# Design review: a minibinder for a bacterial NUDIX hydrolase

The target is a bacterial NUDIX hydrolase: MTESSGADRADARGSAVPQPGLSRDSGDAWVHAPDGRRYWGRFGAAGLLVHHRRLGVLLQHRAVWSHFGDTWGLPGGARHENETAIEAALREAREEAGVPAHLVQLKFTSLFDLGFWSYTTVVVEAMEEFEPVISDQESIALRWVSADAVTALALHPGFASSWPALRGRLG

The starting binder is: LAGLSNAEIARRFMVMVEHAPASPENFSDELWELVDRFWEAADSAKGPEEEELAYRGKKKYEKKFADNGF

Backbone model:
Amino acid sequence: MTESSGADRADARGSAVPQPGLSRDSGDAWVHAPDGRRYWGRFGAAGLLVHHRRLGVLLQHRAVWSHFGDTWGLPGGARHENETAIEAALREAREEAGVPAHLVQLKFTSLFDLGFWSYTTVVVEAMEEFEPVISDQESIALRWVSADAVTALALHPGFASSWPALRGRLG
Amino acid sequence: LAGLSNAEIARRFMVMVEHAPASPENFSDELWELVDRFWEAADSAKGPEEEELAYRGKKKYEKKFADNGF
């Protein structure tokens, strides 16, 4: 991205969705695909899938007013400049769900890479039980869901598409 | 929007996000101006109150319009 936040803002106003002002630290910006689709995050995005051997996976019930409201998915968001995908996923999960980084260990990552934009699912194992906390106003609920019960929920479309591969790798 | 504090801009922005059209293509110029002013206010946030409002506003916008597909 160039330093010119004004140019980015003008493009967003001309194309439908505002581009936030230039932020080298936040990564808050639209990235436009050649086919016209748009993705959020100048440096890509990341989300955290927390697995616990007895409780299952931690899912977030999204607010009704949100995009794909009333569906279940993962905490996550845009990576900051110079932030690894793992750091971003942990930060977002702390902010949205109160996930304590010191109680989880990395299992693997799963990359969805379009070249011009990417999303990393960071999969961690919870080493002990913890009570997730709704830390923002965008979540209706947080729930541990057995891996076999995930597909019974109304899933965010992106998470739904990635879940089969993730499930197979959880063991 | 002239003369409003960063906190006042952020509060107006968060109300707007919840009630805005589902498709940003339908935003008025006035809505776009408020979005631009919010991001300027968020980038210049000073102190705990403005920083919290910036965080909440950006999250609300992201969840409403900028869904990253997961």

All structures are computed, and each effect comes from comparing predicted interfaces, not from measurement.

1. The first mutant changes W to M at position 39, in binder helix 2, where the indole rests against target D28 and W40. The predicted effect is negative, and the starting design remains the current lead. The mutant cannot be placed reliably, but a flexible methionine probably substitutes poorly for a broad ring.

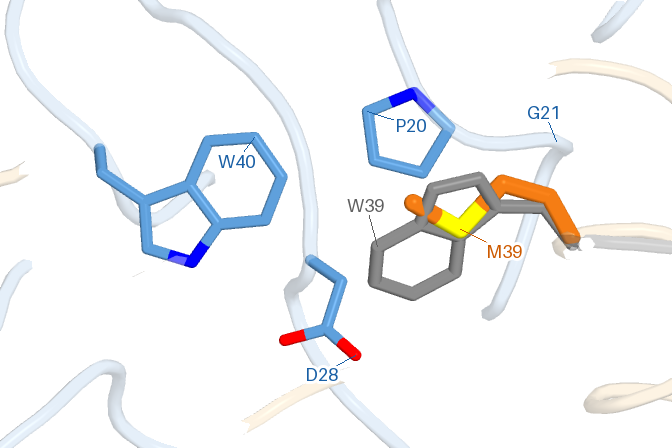
W to M at position 39, overlaid near target D28 and W40, with the old side chain gray, the new one orange and target residues blue. In every panel, a dashed line is a polar contact in that particular model; some don't hold up in repeat predictions, and the text doesn't count them.

2. D to L at position 67 alters a residue in the binder's C-terminal loop that touches target H67. This mutant ranks worse. Its placement is uncertain, though the site may prefer a side chain with a polar group.

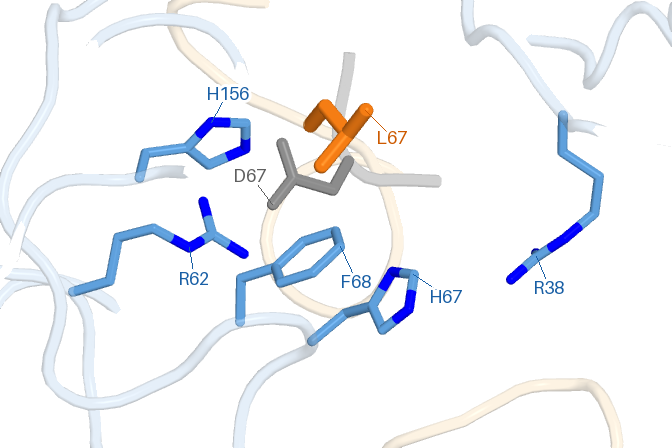
D to L at position 67, with target R62, H67 and H156.

3. D to P at position 36 replaces a helix 2 aspartate that forms a salt bridge with target R13. The mutation is predicted to impair binding severely. No dependable pose emerges; proline removes the charge and, lacking a backbone NH, probably disturbs the helix too.

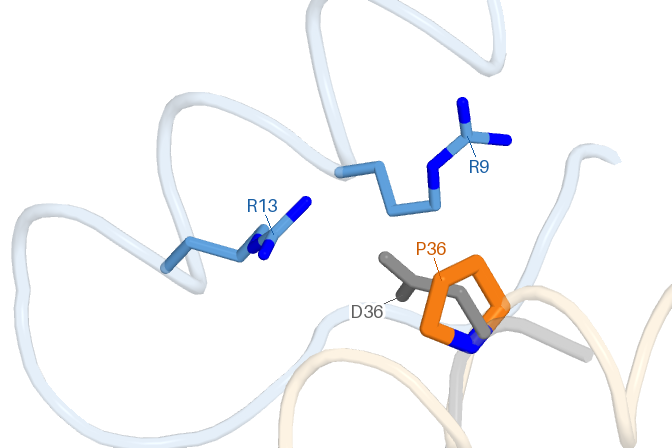
D to P at position 36, overlaid near target R9 and R13.

4. In helix 3, K to I at position 64 changes a lysine lying against target W65. The result is a much poorer predicted binder. Its contacts cannot be read with confidence, but branched isoleucine may fit the target's ring less well than a slender lysine.

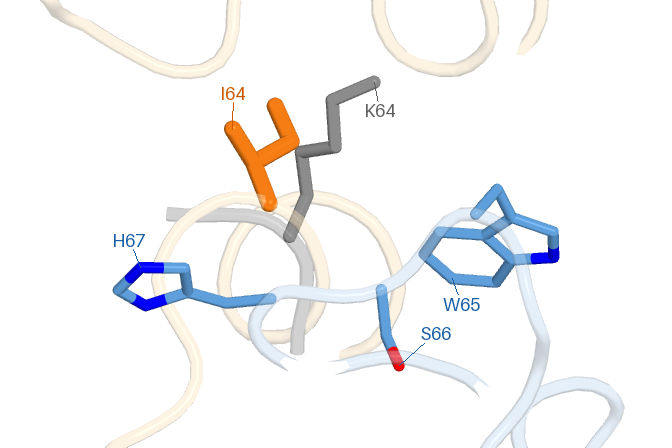
K to I at position 64, overlaid near target W65, S66 and H67.

5. K to T at position 59 replaces a helix 3 lysine that forms salt bridges with target E92 and E96. It is predicted to destabilize the complex greatly, leaving the binder's position unresolved. Short, neutral threonine presumably cannot satisfy this acidic patch.

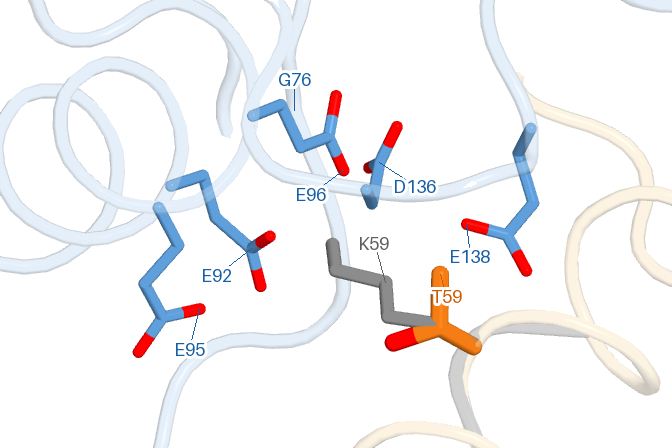
K to T at position 59, overlaid near target E92, E95 and E96.

6. P to E at position 24 changes a loop residue that only grazes target R38. The mutant ranks far better and becomes the current lead. The glutamate forms a salt bridge with R38, a likely source of the gain. The binder also shifts, so that its K59 pairs with target E95, while its D36 and K58 lose their salt bridges to target R13 and D28.

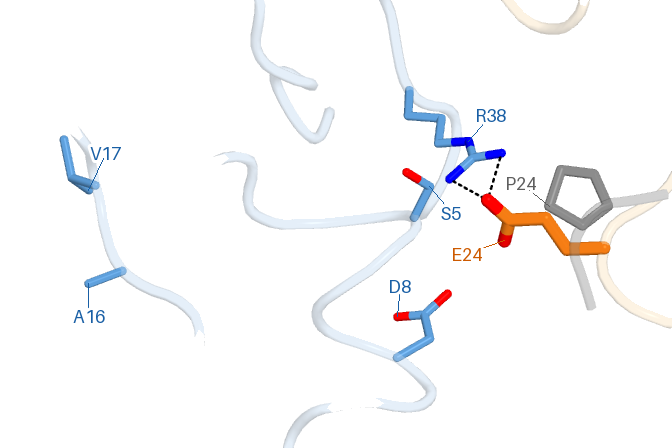
P to E at position 24, with target A16, V17 and R38.

7. F to W at position 65 enlarges a helix 3 ring that sits against target W30. The predicted effect is positive, and the mutation joins E24 in the current lead. The new ring hardly meets W30, so the benefit may come from an accompanying shift in pose. Binder V17 now reaches target W65, and binder D67 gains a salt bridge with target R62 and contact with target H156.

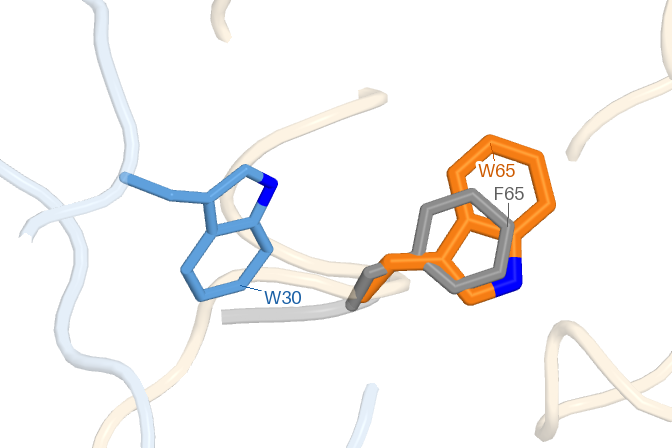
F to W at position 65, with target W30.

8. A to L at position 45 alters a loop residue with no lasting hold on the target. It is predicted to improve binding, and the current lead now carries E24, W65 and L45. The leucine also stays off the interface, while binder W32 and D36 gain contact with target G14, D36 through a hydrogen bond to the backbone. The contacts do not explain how the leucine brings this about.

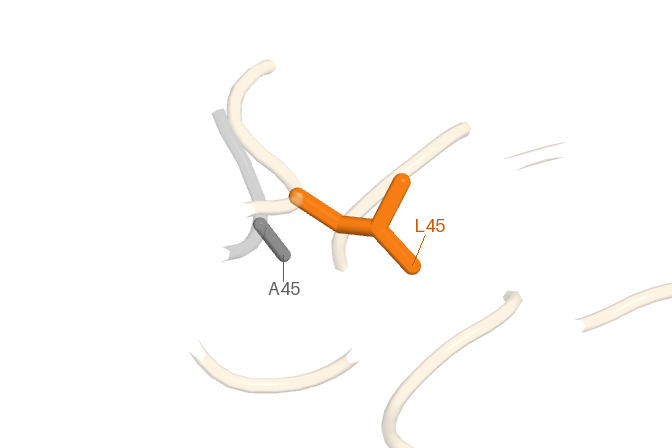
A to L at position 45, overlaid, with no target residue near enough to draw.

9. G to P at position 69 changes a C-terminal loop residue that brushes target H156, G158 and F159. This mutant ranks far worse. Proline contacts target Y39 and F112 and makes a backbone hydrogen bond with G158, but the pose moves and helix 2 loses its links to target R9 and G14. The loop may need glycine's backbone freedom.

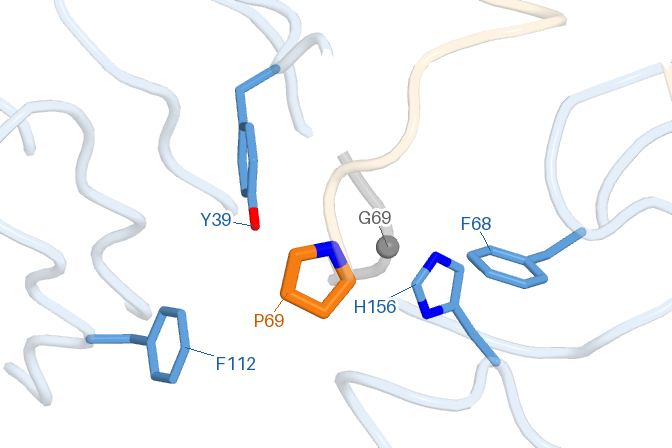
G to P at position 69, with target Y39, F112 and H156.

10. W to Y at position 65 replaces the binder tryptophan that lightly touches target W30. The predicted effect is strongly negative. Tyrosine makes fuller contact with W30, yet helix 2 loses contacts with target G14, and its salt bridge to target R9 passes from D29 to D36. Since phenylalanine also lies against W30 and trails tryptophan, that contact seems not to decide the preference.

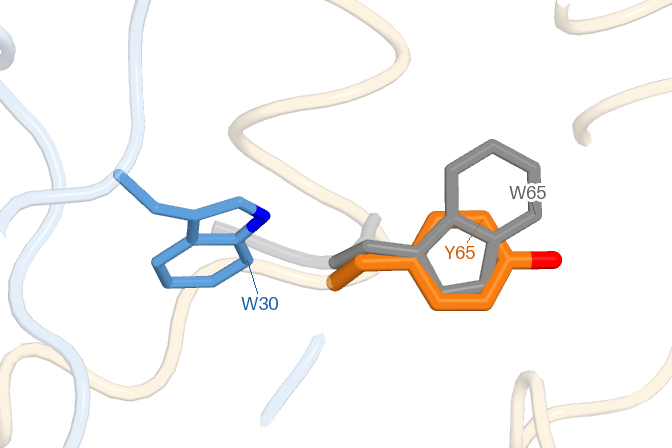
W to Y at position 65, with target W30.

11. N to D at position 68 adds a charge to the C-terminal loop, where asparagine skims target Y39, W40, A45 and W117. The mutant is a poorer predicted binder than the current lead. Aspartate is similarly peripheral, while binder D29 loses target R9 and binder F70 loses target G158. A charge may be unwelcome beside this largely aromatic surface.

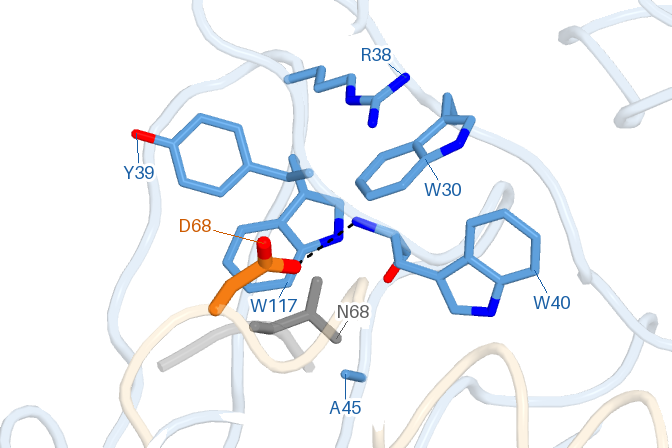
N to D at position 68, with target R38, Y39, W40 and W117.

12. D to Y at position 67 replaces the loop aspartate, which now pairs with target R62 as well as touching H67. The ranking is essentially unchanged, and the current lead keeps aspartate. Tyrosine lies against target H67, F68 and H156 and hydrogen bonds to the G158 backbone. These contacts plausibly offset the lost salt bridge; leucine offers no such hydrogen-bonding group.

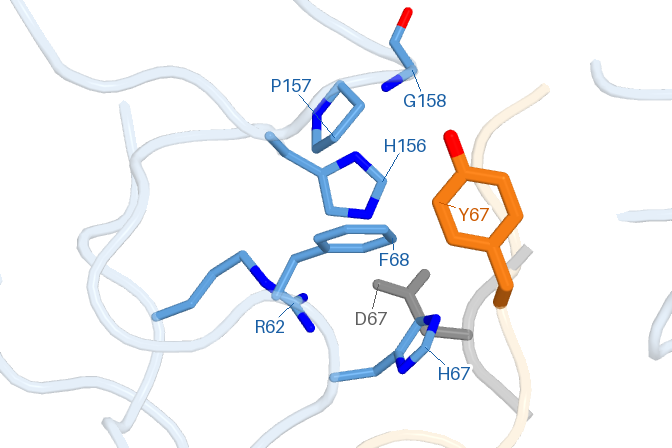
D to Y at position 67, with target R62, H67, F68, H156 and G158.

13. E to F at position 62 changes a helix 3 glutamate that touches target W40 and hydrogen bonds to the target A78 backbone, close to the like charges of target D28 and E92. It is predicted to destabilize the complex markedly. Phenylalanine meets target D28, W30 and W40, but the binder shifts and loses contacts with target G14. The hydrogen bond probably matters more than relief from charge repulsion.

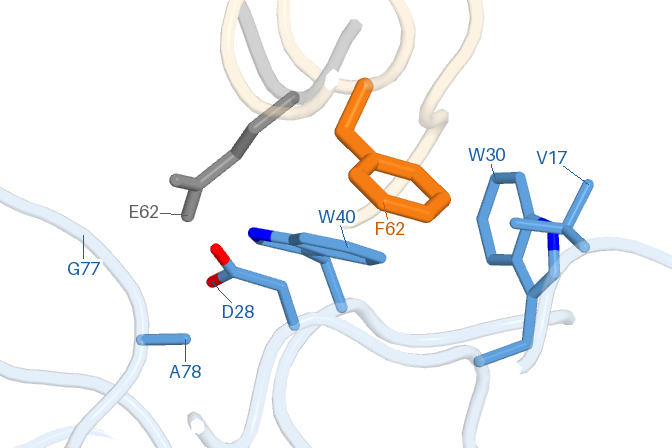
E to F at position 62, with target D28, W30, W40 and A78.

14. A to S at position 66 adds a hydroxyl to a helix 3 residue nestled against target W30 and W40. The mutant ranks worse. Serine keeps both neighbours, but helix 2 contacts with target G14 disappear. A nonpolar methyl likely suits the two rings better.

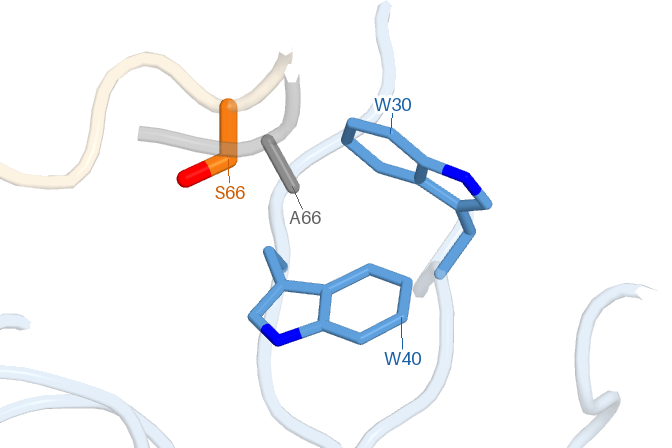
A to S at position 66, with target W30 and W40.

15. K to W at position 64 replaces the lysine that lies along target W65 and now also hydrogen bonds to its backbone. The predicted effect is large and negative, with no trustworthy pose. Together with the isoleucine mutant, this suggests a need for a flexible chain with a polar tip.

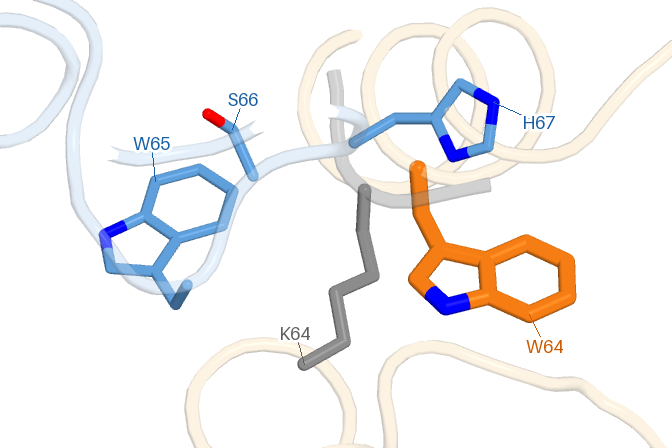
K to W at position 64, overlaid near target W65, S66 and H67.

16. K to Y at position 58 changes a helix 3 residue in contact with target D28. This is a far poorer predicted binder. Tyrosine still touches D28, but helix 2 loses links to target R9 and G14. Lysine's positive charge may help beside the aspartate even without a direct salt bridge.

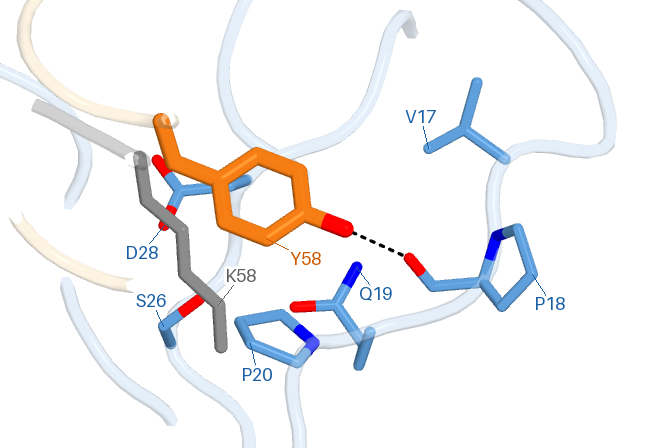
K to Y at position 58, with target P18, S26 and D28.

17. W to F at position 39 alters the helix 2 ring that now spans target A16, V17, P18, D28 and W40. The mutation is predicted to impair binding substantially. Phenylalanine no longer reaches target V17 or D28, and helix 2 links to target R9 and G14 are lost. As with methionine, the smaller side chain appears unable to cover this surface.

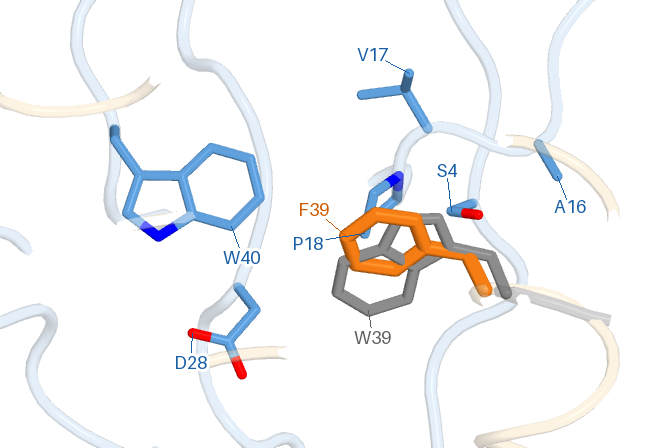
W to F at position 39, with target A16, V17, P18, D28 and W40.

The best design overall is mutant 8, which ranks far better than the start and has a confidently predicted interface. It combines P to E at position 24, F to W at position 65 and A to L at position 45.

Its sequence is: LAGLSNAEIARRFMVMVEHAPASEENFSDELWELVDRFWEAADSLKGPEEEELAYRGKKKYEKKWADNGF

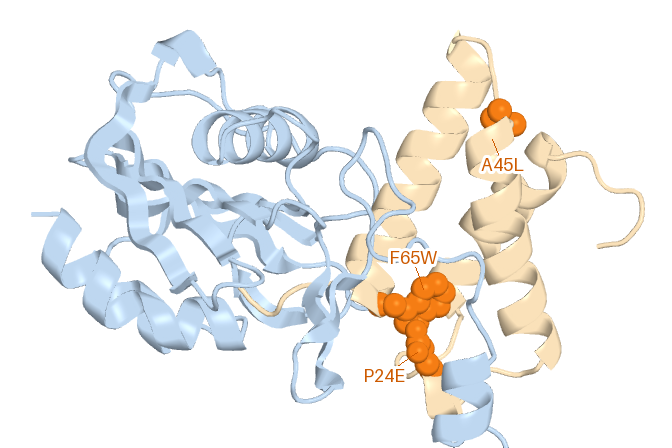
The final complex, with the target pale blue, the binder pale orange and side chains that differ from the start as orange spheres.

The predictions favor an interface centred on binder helix 3, with lysines facing the target's acids: K58 beside D28, and K59 among E92, E95 and E96. They also favor a flexible K64 along target W65, a hydrogen-bonding E62 at target A78, and a small, nonpolar A66 against target W30 and W40. Binder Y55, Y61, K63 and F70 make further contacts, but no mutant tests them.

Elsewhere on the binder, the preferred side chains are a broad tryptophan at position 39 and an acid at 24, facing target R38. Position 67 accepts aspartate or tyrosine, while tryptophan at 65 and leucine at 45 seem to help indirectly. The predictions argue against proline at 36 or 69, a smaller residue at 39, an acid at 68, and trading the charged residues at 58, 59, 62 or 64 for the neutral ones tried.